# Fitting a minibinder to an SCP2 sterol-binding domain

The site considered here, on an SCP2 sterol-binding domain-containing protein from Acidimicrobiales, poses a mixed chemical problem. Its helices present aromatic and aliphatic side chains, while amides, charged groups and a stretch of accessible backbone lie alongside them. A binder has to cover the nonpolar surface without stripping water from polar groups that it cannot then satisfy.

Target sequence: MTRFLSPEWLAELDAAVASHPRLAELTEAVRIVVEQRITGTDLPAADLPATESGDDRSGETGEVVYHVVLDHGVGSVVAGPAVDPTVTFTQDVSVARAIAAGEESAQRAFMSGDLRVGGNLLDLTAHQGVLVELGDVFAAVRAATDFEAAAEG

Starting binder sequence: QNYDDITYDQVKKAYDYFKENGLLDEELATVFEKILESFEKNGEADEEDVRKLMYEMLGRFQF

Modelled complex:
């Protein structure tokens, strides 16, 4: 089990994306970059990059940013913002958890203003299969993901 | 959320794709055609129609 949005979770997602043969096939001739911006996170300090603002992290709401690169049959997940993403999805961690757990839809979250979409979603029209297959990769990683902030005894 | 970066060519390309692949239902067609008509008559798309198009697109991507 890996914590949702932890460095270990991102590494597991990267491995799953990199080894997914259908994603490689569907992206053989294109480059697609999907950026995720997750706000309101509260990740343990040991899991964060050593960007040394140091001592006041306990009072701050965090943000996890990562992007999925699918480039001519090679897939990866990279921590941090993308330079030129095809699309960017921005949402609070509670919304991201609900969608990832299958408890909420992107459509409903978008309608309520809880999910924001940047870039041009229309550029992905011919690549709908890529987003479906990414959803399957996220679902597979979900089975090994700890979404709870703390275990209740 | 605003969508002032969306162009006629982007909308037309997506519309043609859905039409050519048999994926264009009546609701989606109505939204696309309203947007394309607005570009032709007014030089821009109506923001509410674009929001509706994005809503329909997200439902098809099944995150």

All structures and changes in binding described here are computed, and none has been measured in the laboratory.

Residues numbered up to 63 below are the binder's, and all higher numbers are the target's. In the starting model, the binder's third helix sets M54, Y55, M57 and L58 against a surface formed by Q107, F110, M111, V117, L121, L122 and T125. Its first helix lies by N120, T125 and A126, its N-terminal loop reaches V117, and its C-terminal tail extends to F89 and L131. Each trial edits the best design so far, called the template.

## L53→V

Shortening this leucine in the third helix is predicted to be harmless, with no clear gain. L53 rests against the target's L122, which valine only grazes, so close packing here appears dispensable. The template keeps leucine.

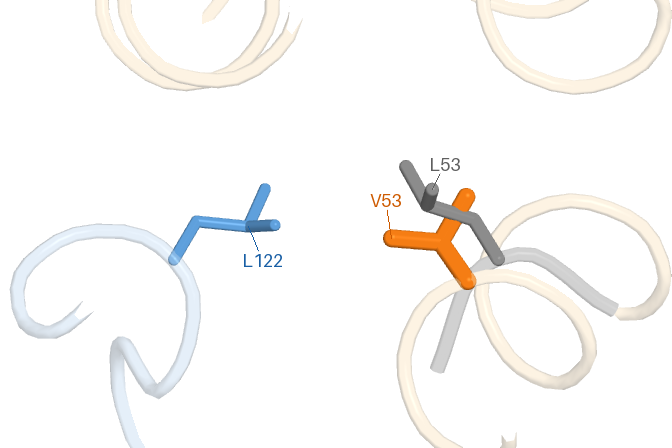
L53→V beside target L122, with the old side chain gray, the new one orange and target residues blue, as in every close-up. The close-ups each come from a single predicted structure, whose polar contacts are dashed; only those that persist from model to model count as bonds in the text.

## Q1→Y + Q10→I + Y55→L

Predicted binding is weaker with these edits, and they are dropped. In the template, Q1 hydrogen-bonds to the V117 backbone, Q10 in the first helix bonds to N120, and Y55 lies against Q107, F110 and M111. The variant cannot be placed reliably on the target. Losing the amides or the aromatic ring could each matter, but their effects cannot be separated.

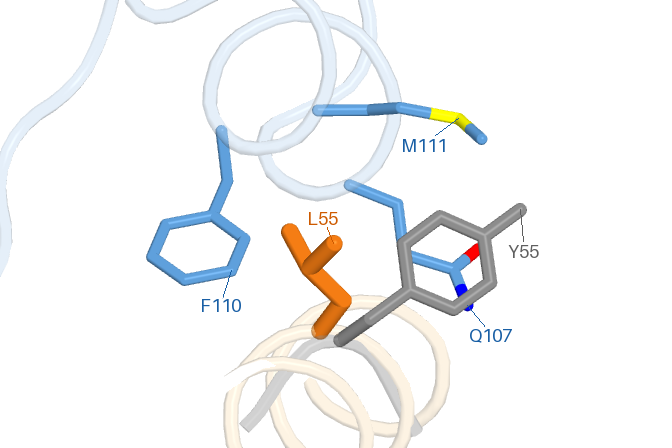
Y55→L, overlaid on the earlier design's pose, with target Q107, F110 and M111.

## Y17→D

Aspartate at this first-helix position leaves predicted binding about the same. The tyrosine's packing against T125 and A126 gives way to a hydrogen bond with T125, which may compensate for the lost ring. The template is unchanged.

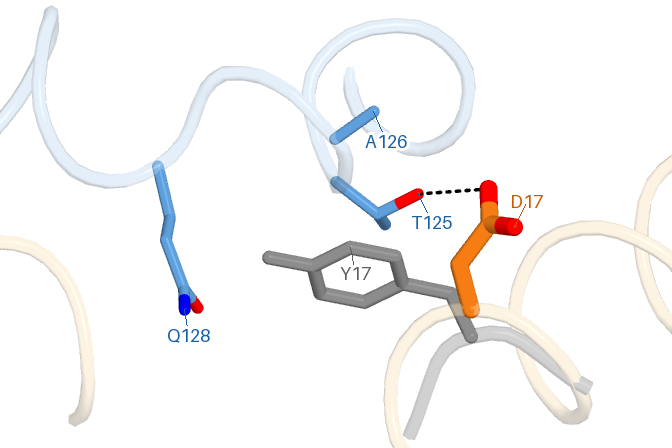
Y17→D with target T125, A126 and Q128.

## M54→I

Isoleucine at position 54, in the third helix, is predicted to boost binding. Both side chains contact F110 and L121, but isoleucine trades L122 for the strand residue V117. A branched side chain with fewer rotatable bonds may fit this nonpolar patch at a lower cost in flexibility. The edit enters the template.

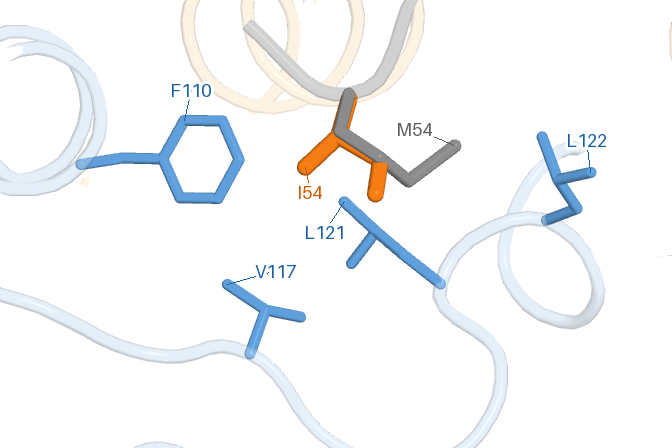
M54→I among target F110, V117, L121 and L122.

## F63→L

Replacing the terminal phenylalanine with leucine is predicted to be helpful. Leucine preserves the template's contacts with F89 and L131 and adds a main-chain hydrogen bond with Q107, while the binder's Q62 now meets V132. The smaller side chain plausibly lets the tail's backbone settle closer. L63 is carried forward.

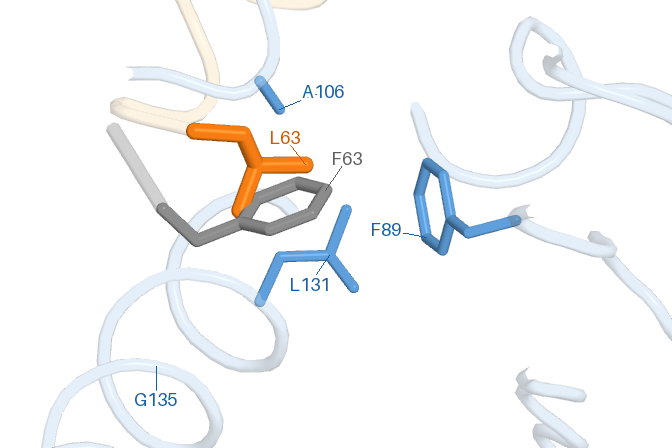
F63→L with target F89, A106, L131 and G135.

## Y55→E + L58→F + Q62→M

Together these edits make predicted binding much weaker, and none is kept. The template's Y55 covers Q107, F110 and M111, L58 sits among Q107, F110, V117 and L121, and Q62 touches V132. No dependable arrangement emerges for the variant. A carboxylate against nonpolar surface and a ring crowding the leucine's space are both possible causes.

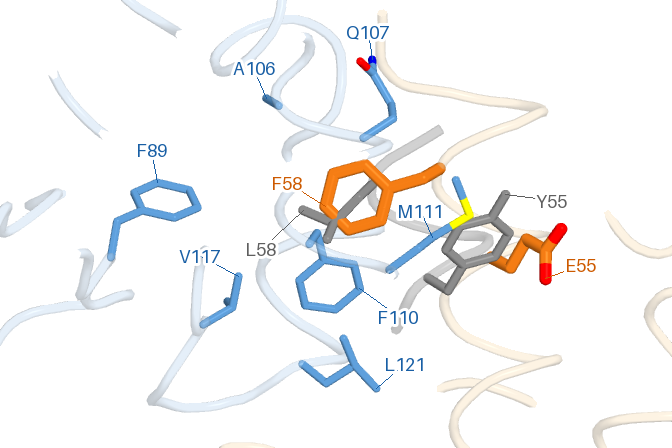
L58→F and Y55→E with target residues including Q107, F110, M111, V117 and L121.

## Q1→E + R60→N + L63→M

Predicted binding is stronger with this combination, which becomes the template. E1 has less contact with R116 than glutamine had. At the end of the third helix, N60 hydrogen-bonds to Q128, which arginine only brushed. M63 retains F89 but gives up L131 and the bond to Q107.

Elsewhere, the binder's N2 gains packing against F110 and hydrogen bonds to the backbones of F110 and L115. This anchoring may outweigh the loss of the Q10–N120, I54–V117 and Y55–F110 contacts, although the trial isolates no single edit.

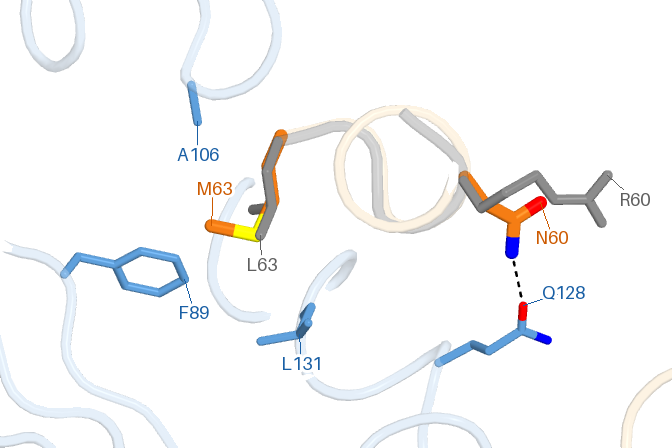
L63→M and R60→N with target F89, A106, Q128 and L131.

## F61→I + Q62→P

This pair of tail edits is predicted to boost binding and is retained. Whereas the template's F61 reaches only L131, isoleucine also contacts F89, L121 and L124. Q62 has no consistent partner by this stage, but proline lies against L131, L134, G135 and F138. The binder also gains a salt bridge from K13 to D123, a hydrogen bond from Y17 to the A126 backbone, and contact between L23 and Q128. Jointly, the edits probably give a stiffer tail that covers more nonpolar surface.

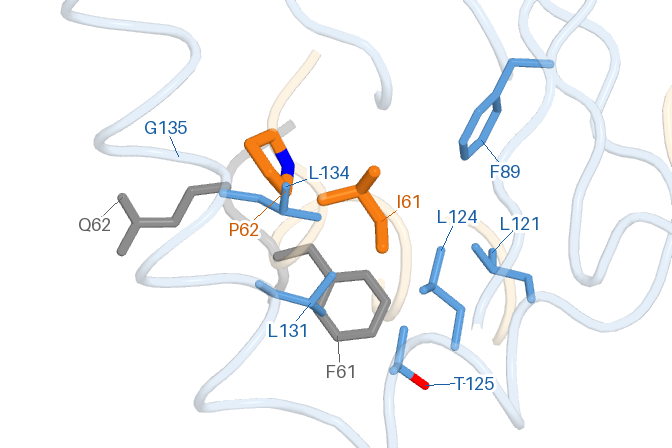
F61→I and Q62→P, with the old binder overlaid on the new pose, near target F89, L121, L124, L131 and L134.

## Y3→R + D4→W + L23→K

These loop edits are predicted to be very harmful and are discarded. Arginine loses the tyrosine's contact with F110, and lysine scarcely reaches Q128, where L23 rested. Tryptophan finds F110 but forfeits what D4 supplies: a salt bridge with R116, hydrogen bonds to the V117 and G119 backbones, and contact with G118. N2 also releases F110 and L115. The N-terminal polar network seems to come apart, and new packing against L122 and T125 does not make up for it.

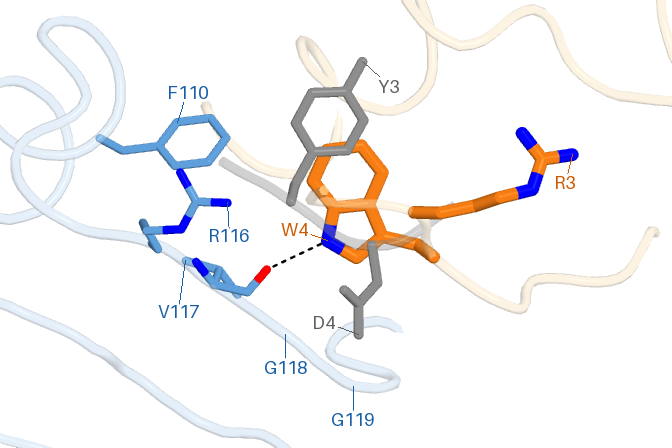
D4→W and Y3→R with target F110, R116, V117, G118 and G119.

## M57→I

Predicted binding is far weaker with isoleucine at position 57. Methionine extends from the third helix across L121, L122 and T125, whereas the variant has no trustworthy placement. Branching close to the backbone may deny this position the reach and flexibility it needs, even though the same exchange suits position 54. M57 stays.

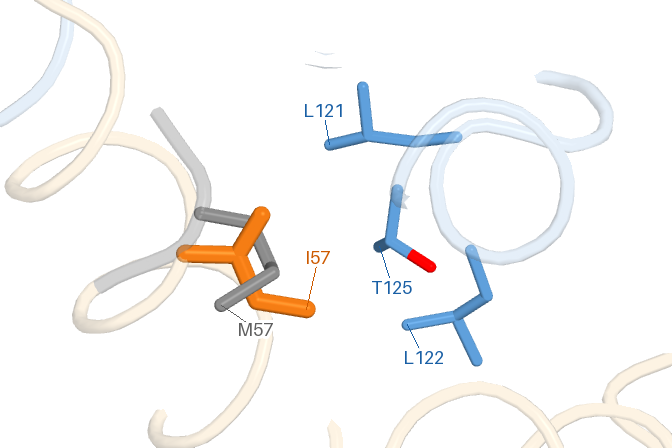
M57→I with target L121, L122 and T125.

## Y17→S

Serine here is predicted to diminish binding sharply, so tyrosine remains. Y17 now rests on A126 and hydrogen-bonds to its backbone, while serine hardly reaches it. The binder's D4 also loses its hold on V117 through G119. The earlier tolerance of aspartate argues against a strict need for a ring: the difference may lie in the replacement or in the changed template.

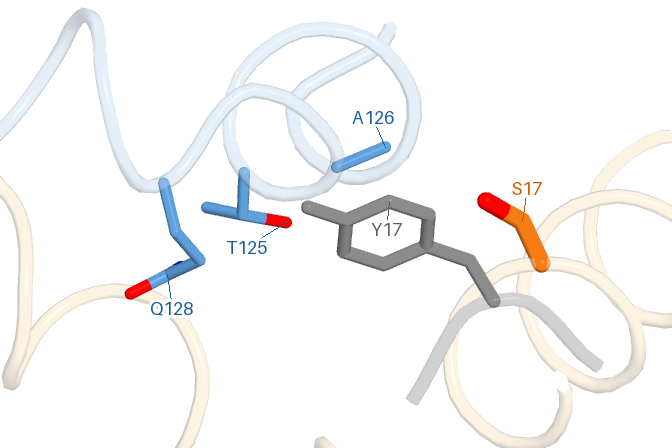
Y17→S with target T125, A126 and Q128.

## E1→Q

Restoring the original first residue makes predicted binding much weaker. Glutamine actually makes more contact, lying against R116 and bonding to the V117 backbone, where glutamate merely skims R116. However, N2 loses its bonds to F110 and L115, the same ones that appeared when E1 arrived. Glutamate may therefore act indirectly, by leaving its neighbor free to engage the target, and it is kept.

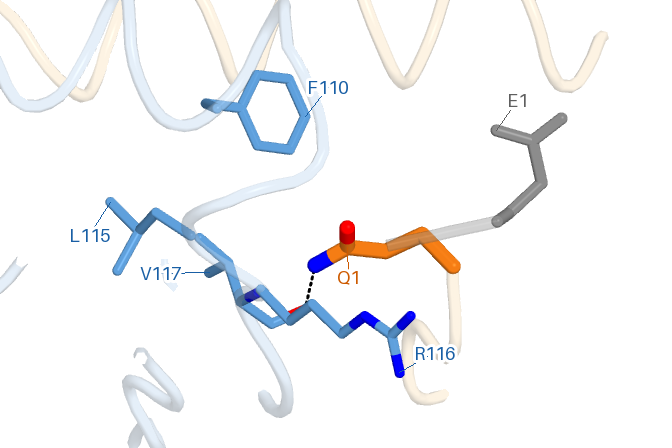
E1→Q with target F110, L115, R116 and V117.

## N2→D

Exchanging this amide for a carboxylate is predicted to be highly harmful. N2 bonds to the backbones of F110, L115 and V117 and rests against F110 and R116. Aspartate makes only glancing contacts, and the K13–D123 salt bridge disappears too. A likely reason is that asparagine's side chain can donate hydrogen bonds to backbone carbonyls, which aspartate's cannot. The template retains N2.

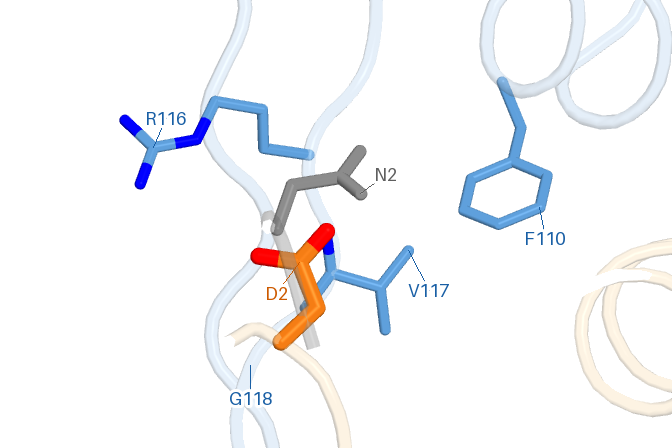
N2→D, with the old binder overlaid on the new pose, beside target F110, R116, V117 and G118.

## P62→F

Phenylalanine in the tail at position 62 is predicted to diminish binding greatly and is not adopted. Despite its size, it only grazes L134 and G135, where proline fits against both as well as L131 and F138. I61 also loses L124, and L58 loses Q107. Proline's compact shape and constrained backbone appear to matter more than hydrophobic bulk.

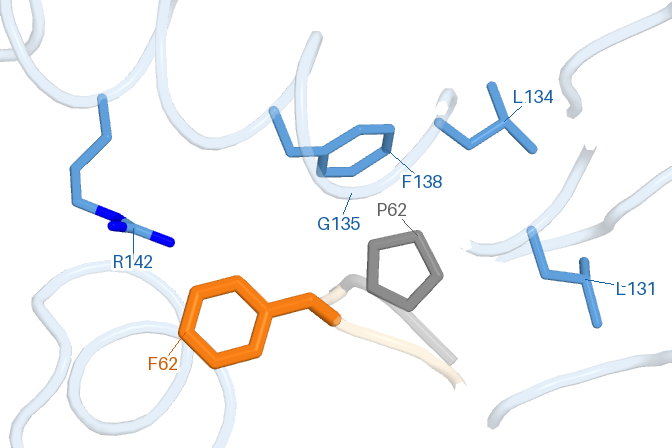
P62→F with target L131, L134, G135, F138 and R142.

## Y3→T

With threonine at this N-terminal loop position, predicted binding is far weaker. Both residues contact F110, and the variant even adds packing from I6 to L122 and from I54 to L121, so the contacts do not explain the result. Y3 stays in place.

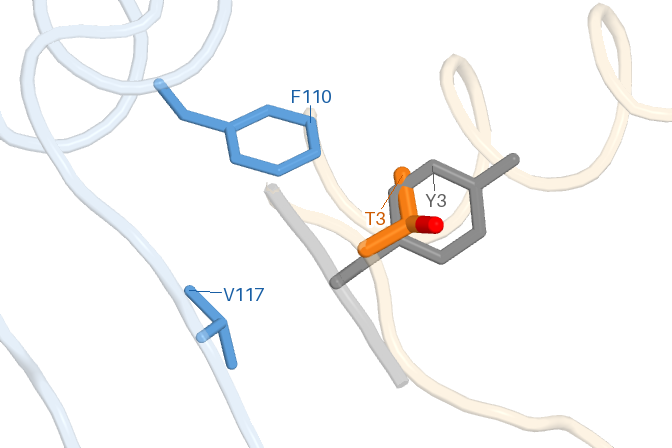
Y3→T with target F110 and V117.

## A14→L

Enlarging this first-helix alanine is predicted to be severely harmful. Its methyl group sits against L122, and the leucine variant yields no reliable complex. There is probably too little room for a larger side chain, so the template keeps alanine.

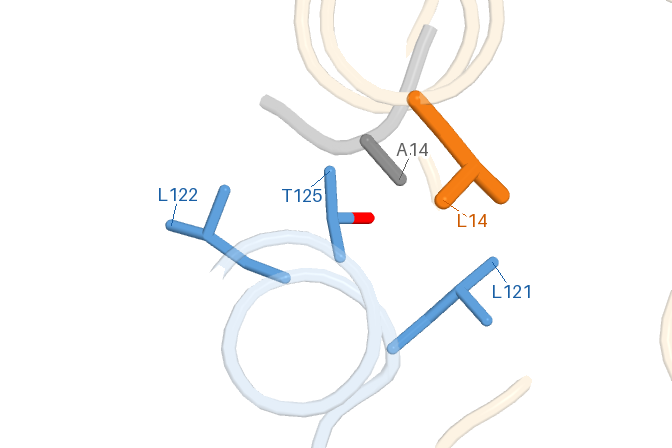
A14→L with target L121, L122 and T125.

## N60→Y

Tyrosine at the end of the third helix gives stronger predicted binding. In the current template, N60 only brushes Q128 and L131, whereas tyrosine lies against Q128. Its broad ring may cover the glutamine more effectively than a short amide can. Y60 joins the template.

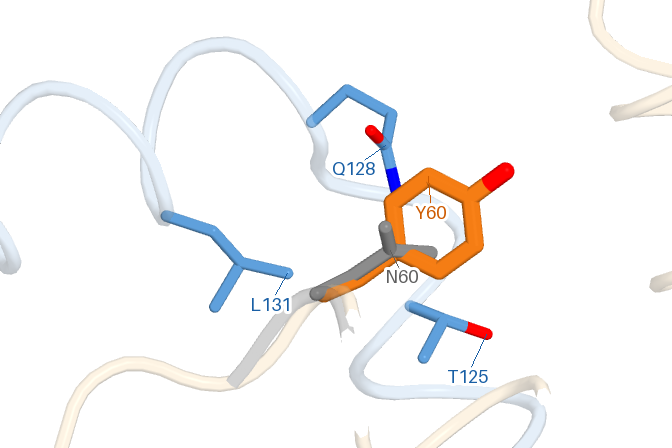
N60→Y with target T125, Q128 and L131.

## F18→L + L58→I

Predicted binding becomes much weaker with this pair, and both edits are set aside. Position 18, in the first helix, still contacts T125. At position 58, isoleucine keeps A106, Q107, F110 and V117 but loses F89, L115 and L121. This suggests that leucine's shape fills the site better, although an effect of the smaller residue at 18 cannot be excluded.

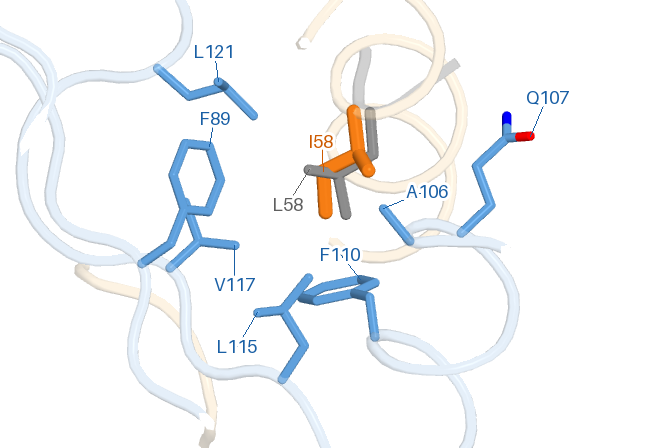
L58→I with target F89, A106, Q107, F110, L115, V117 and L121.

## D4→E + Y55→R + P62→E

These edits are predicted to diminish binding substantially, and the template stands. E4 keeps the backbone bonds of D4 but loses the R116 salt bridge. R55 preserves the tyrosine's contacts with Q107 and M111. E62 gives up proline's packing for faint contact with G135 and R142, while I61 loses L121 and L124 and M63 loses L115. The loosened tail and broken salt bridge are plausible causes, but neither is isolated.

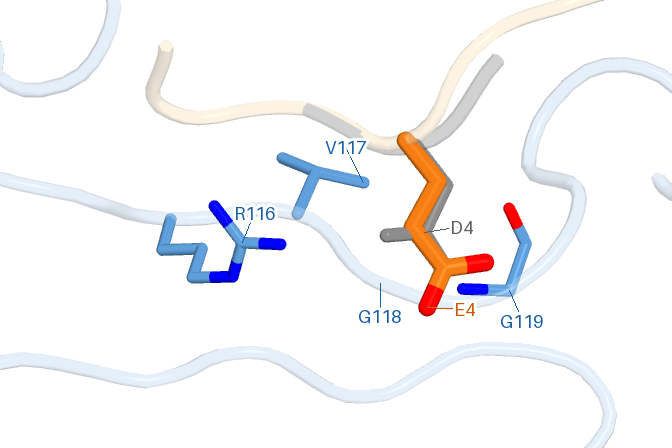
D4→E with target R116, V117, G118 and G119.

## The resulting design: Q1→E + M54→I + R60→Y + F61→I + Q62→P + F63→M

The best design is the template established by N60→Y. Its predicted binding is far stronger than that of the starting binder, and its interface is modelled with confidence.

Final sequence: ENYDDITYDQVKKAYDYFKENGLLDEELATVFEKILESFEKNGEADEEDVRKLIYEMLGYIPM

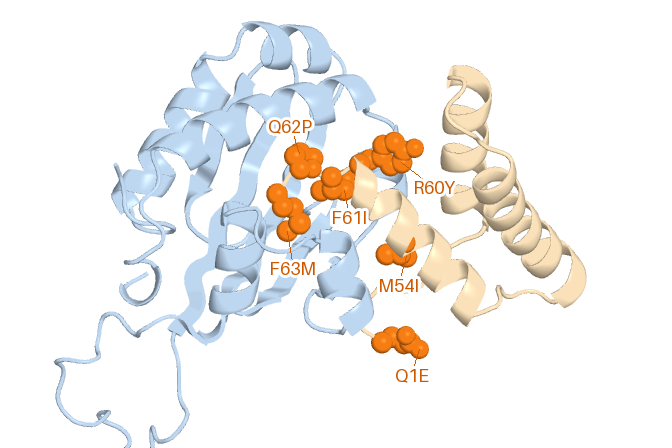
The final complex, with the target pale blue, the binder pale orange and side chains that differ from the start as orange spheres.

The predictions favor a nonpolar center with closely matched shapes: branched I54 against F110 and L121, flexible M57 across L121, L122 and T125, and L58 reaching among F89, F110, L115 and V117. In the tail, I61, P62 and M63 extend this coverage over F89 and toward L131 and F138. Around the center, the models prefer a small residue at 14 and tyrosine at 60. Tyrosine at 17 fares much better than serine, while position 53 tolerates valine in the starting design.

The target's segment from L115 to G119 calls for polar partners. Here the predictions favor a hydrogen-bond-donating asparagine at position 2, flanked by glutamate and tyrosine, with aspartate at 4 placed to pair with R116.

They disfavor added bulk at 14 or 62, a carboxylate at 2, and isoleucine at 57. Replacements at 4, 55 and 58 also fare poorly, though only combinations test them. Above all, the predictions caution against treating similar side chains as interchangeable, since a shifted branch or a missing donor can accompany a large loss in expected binding.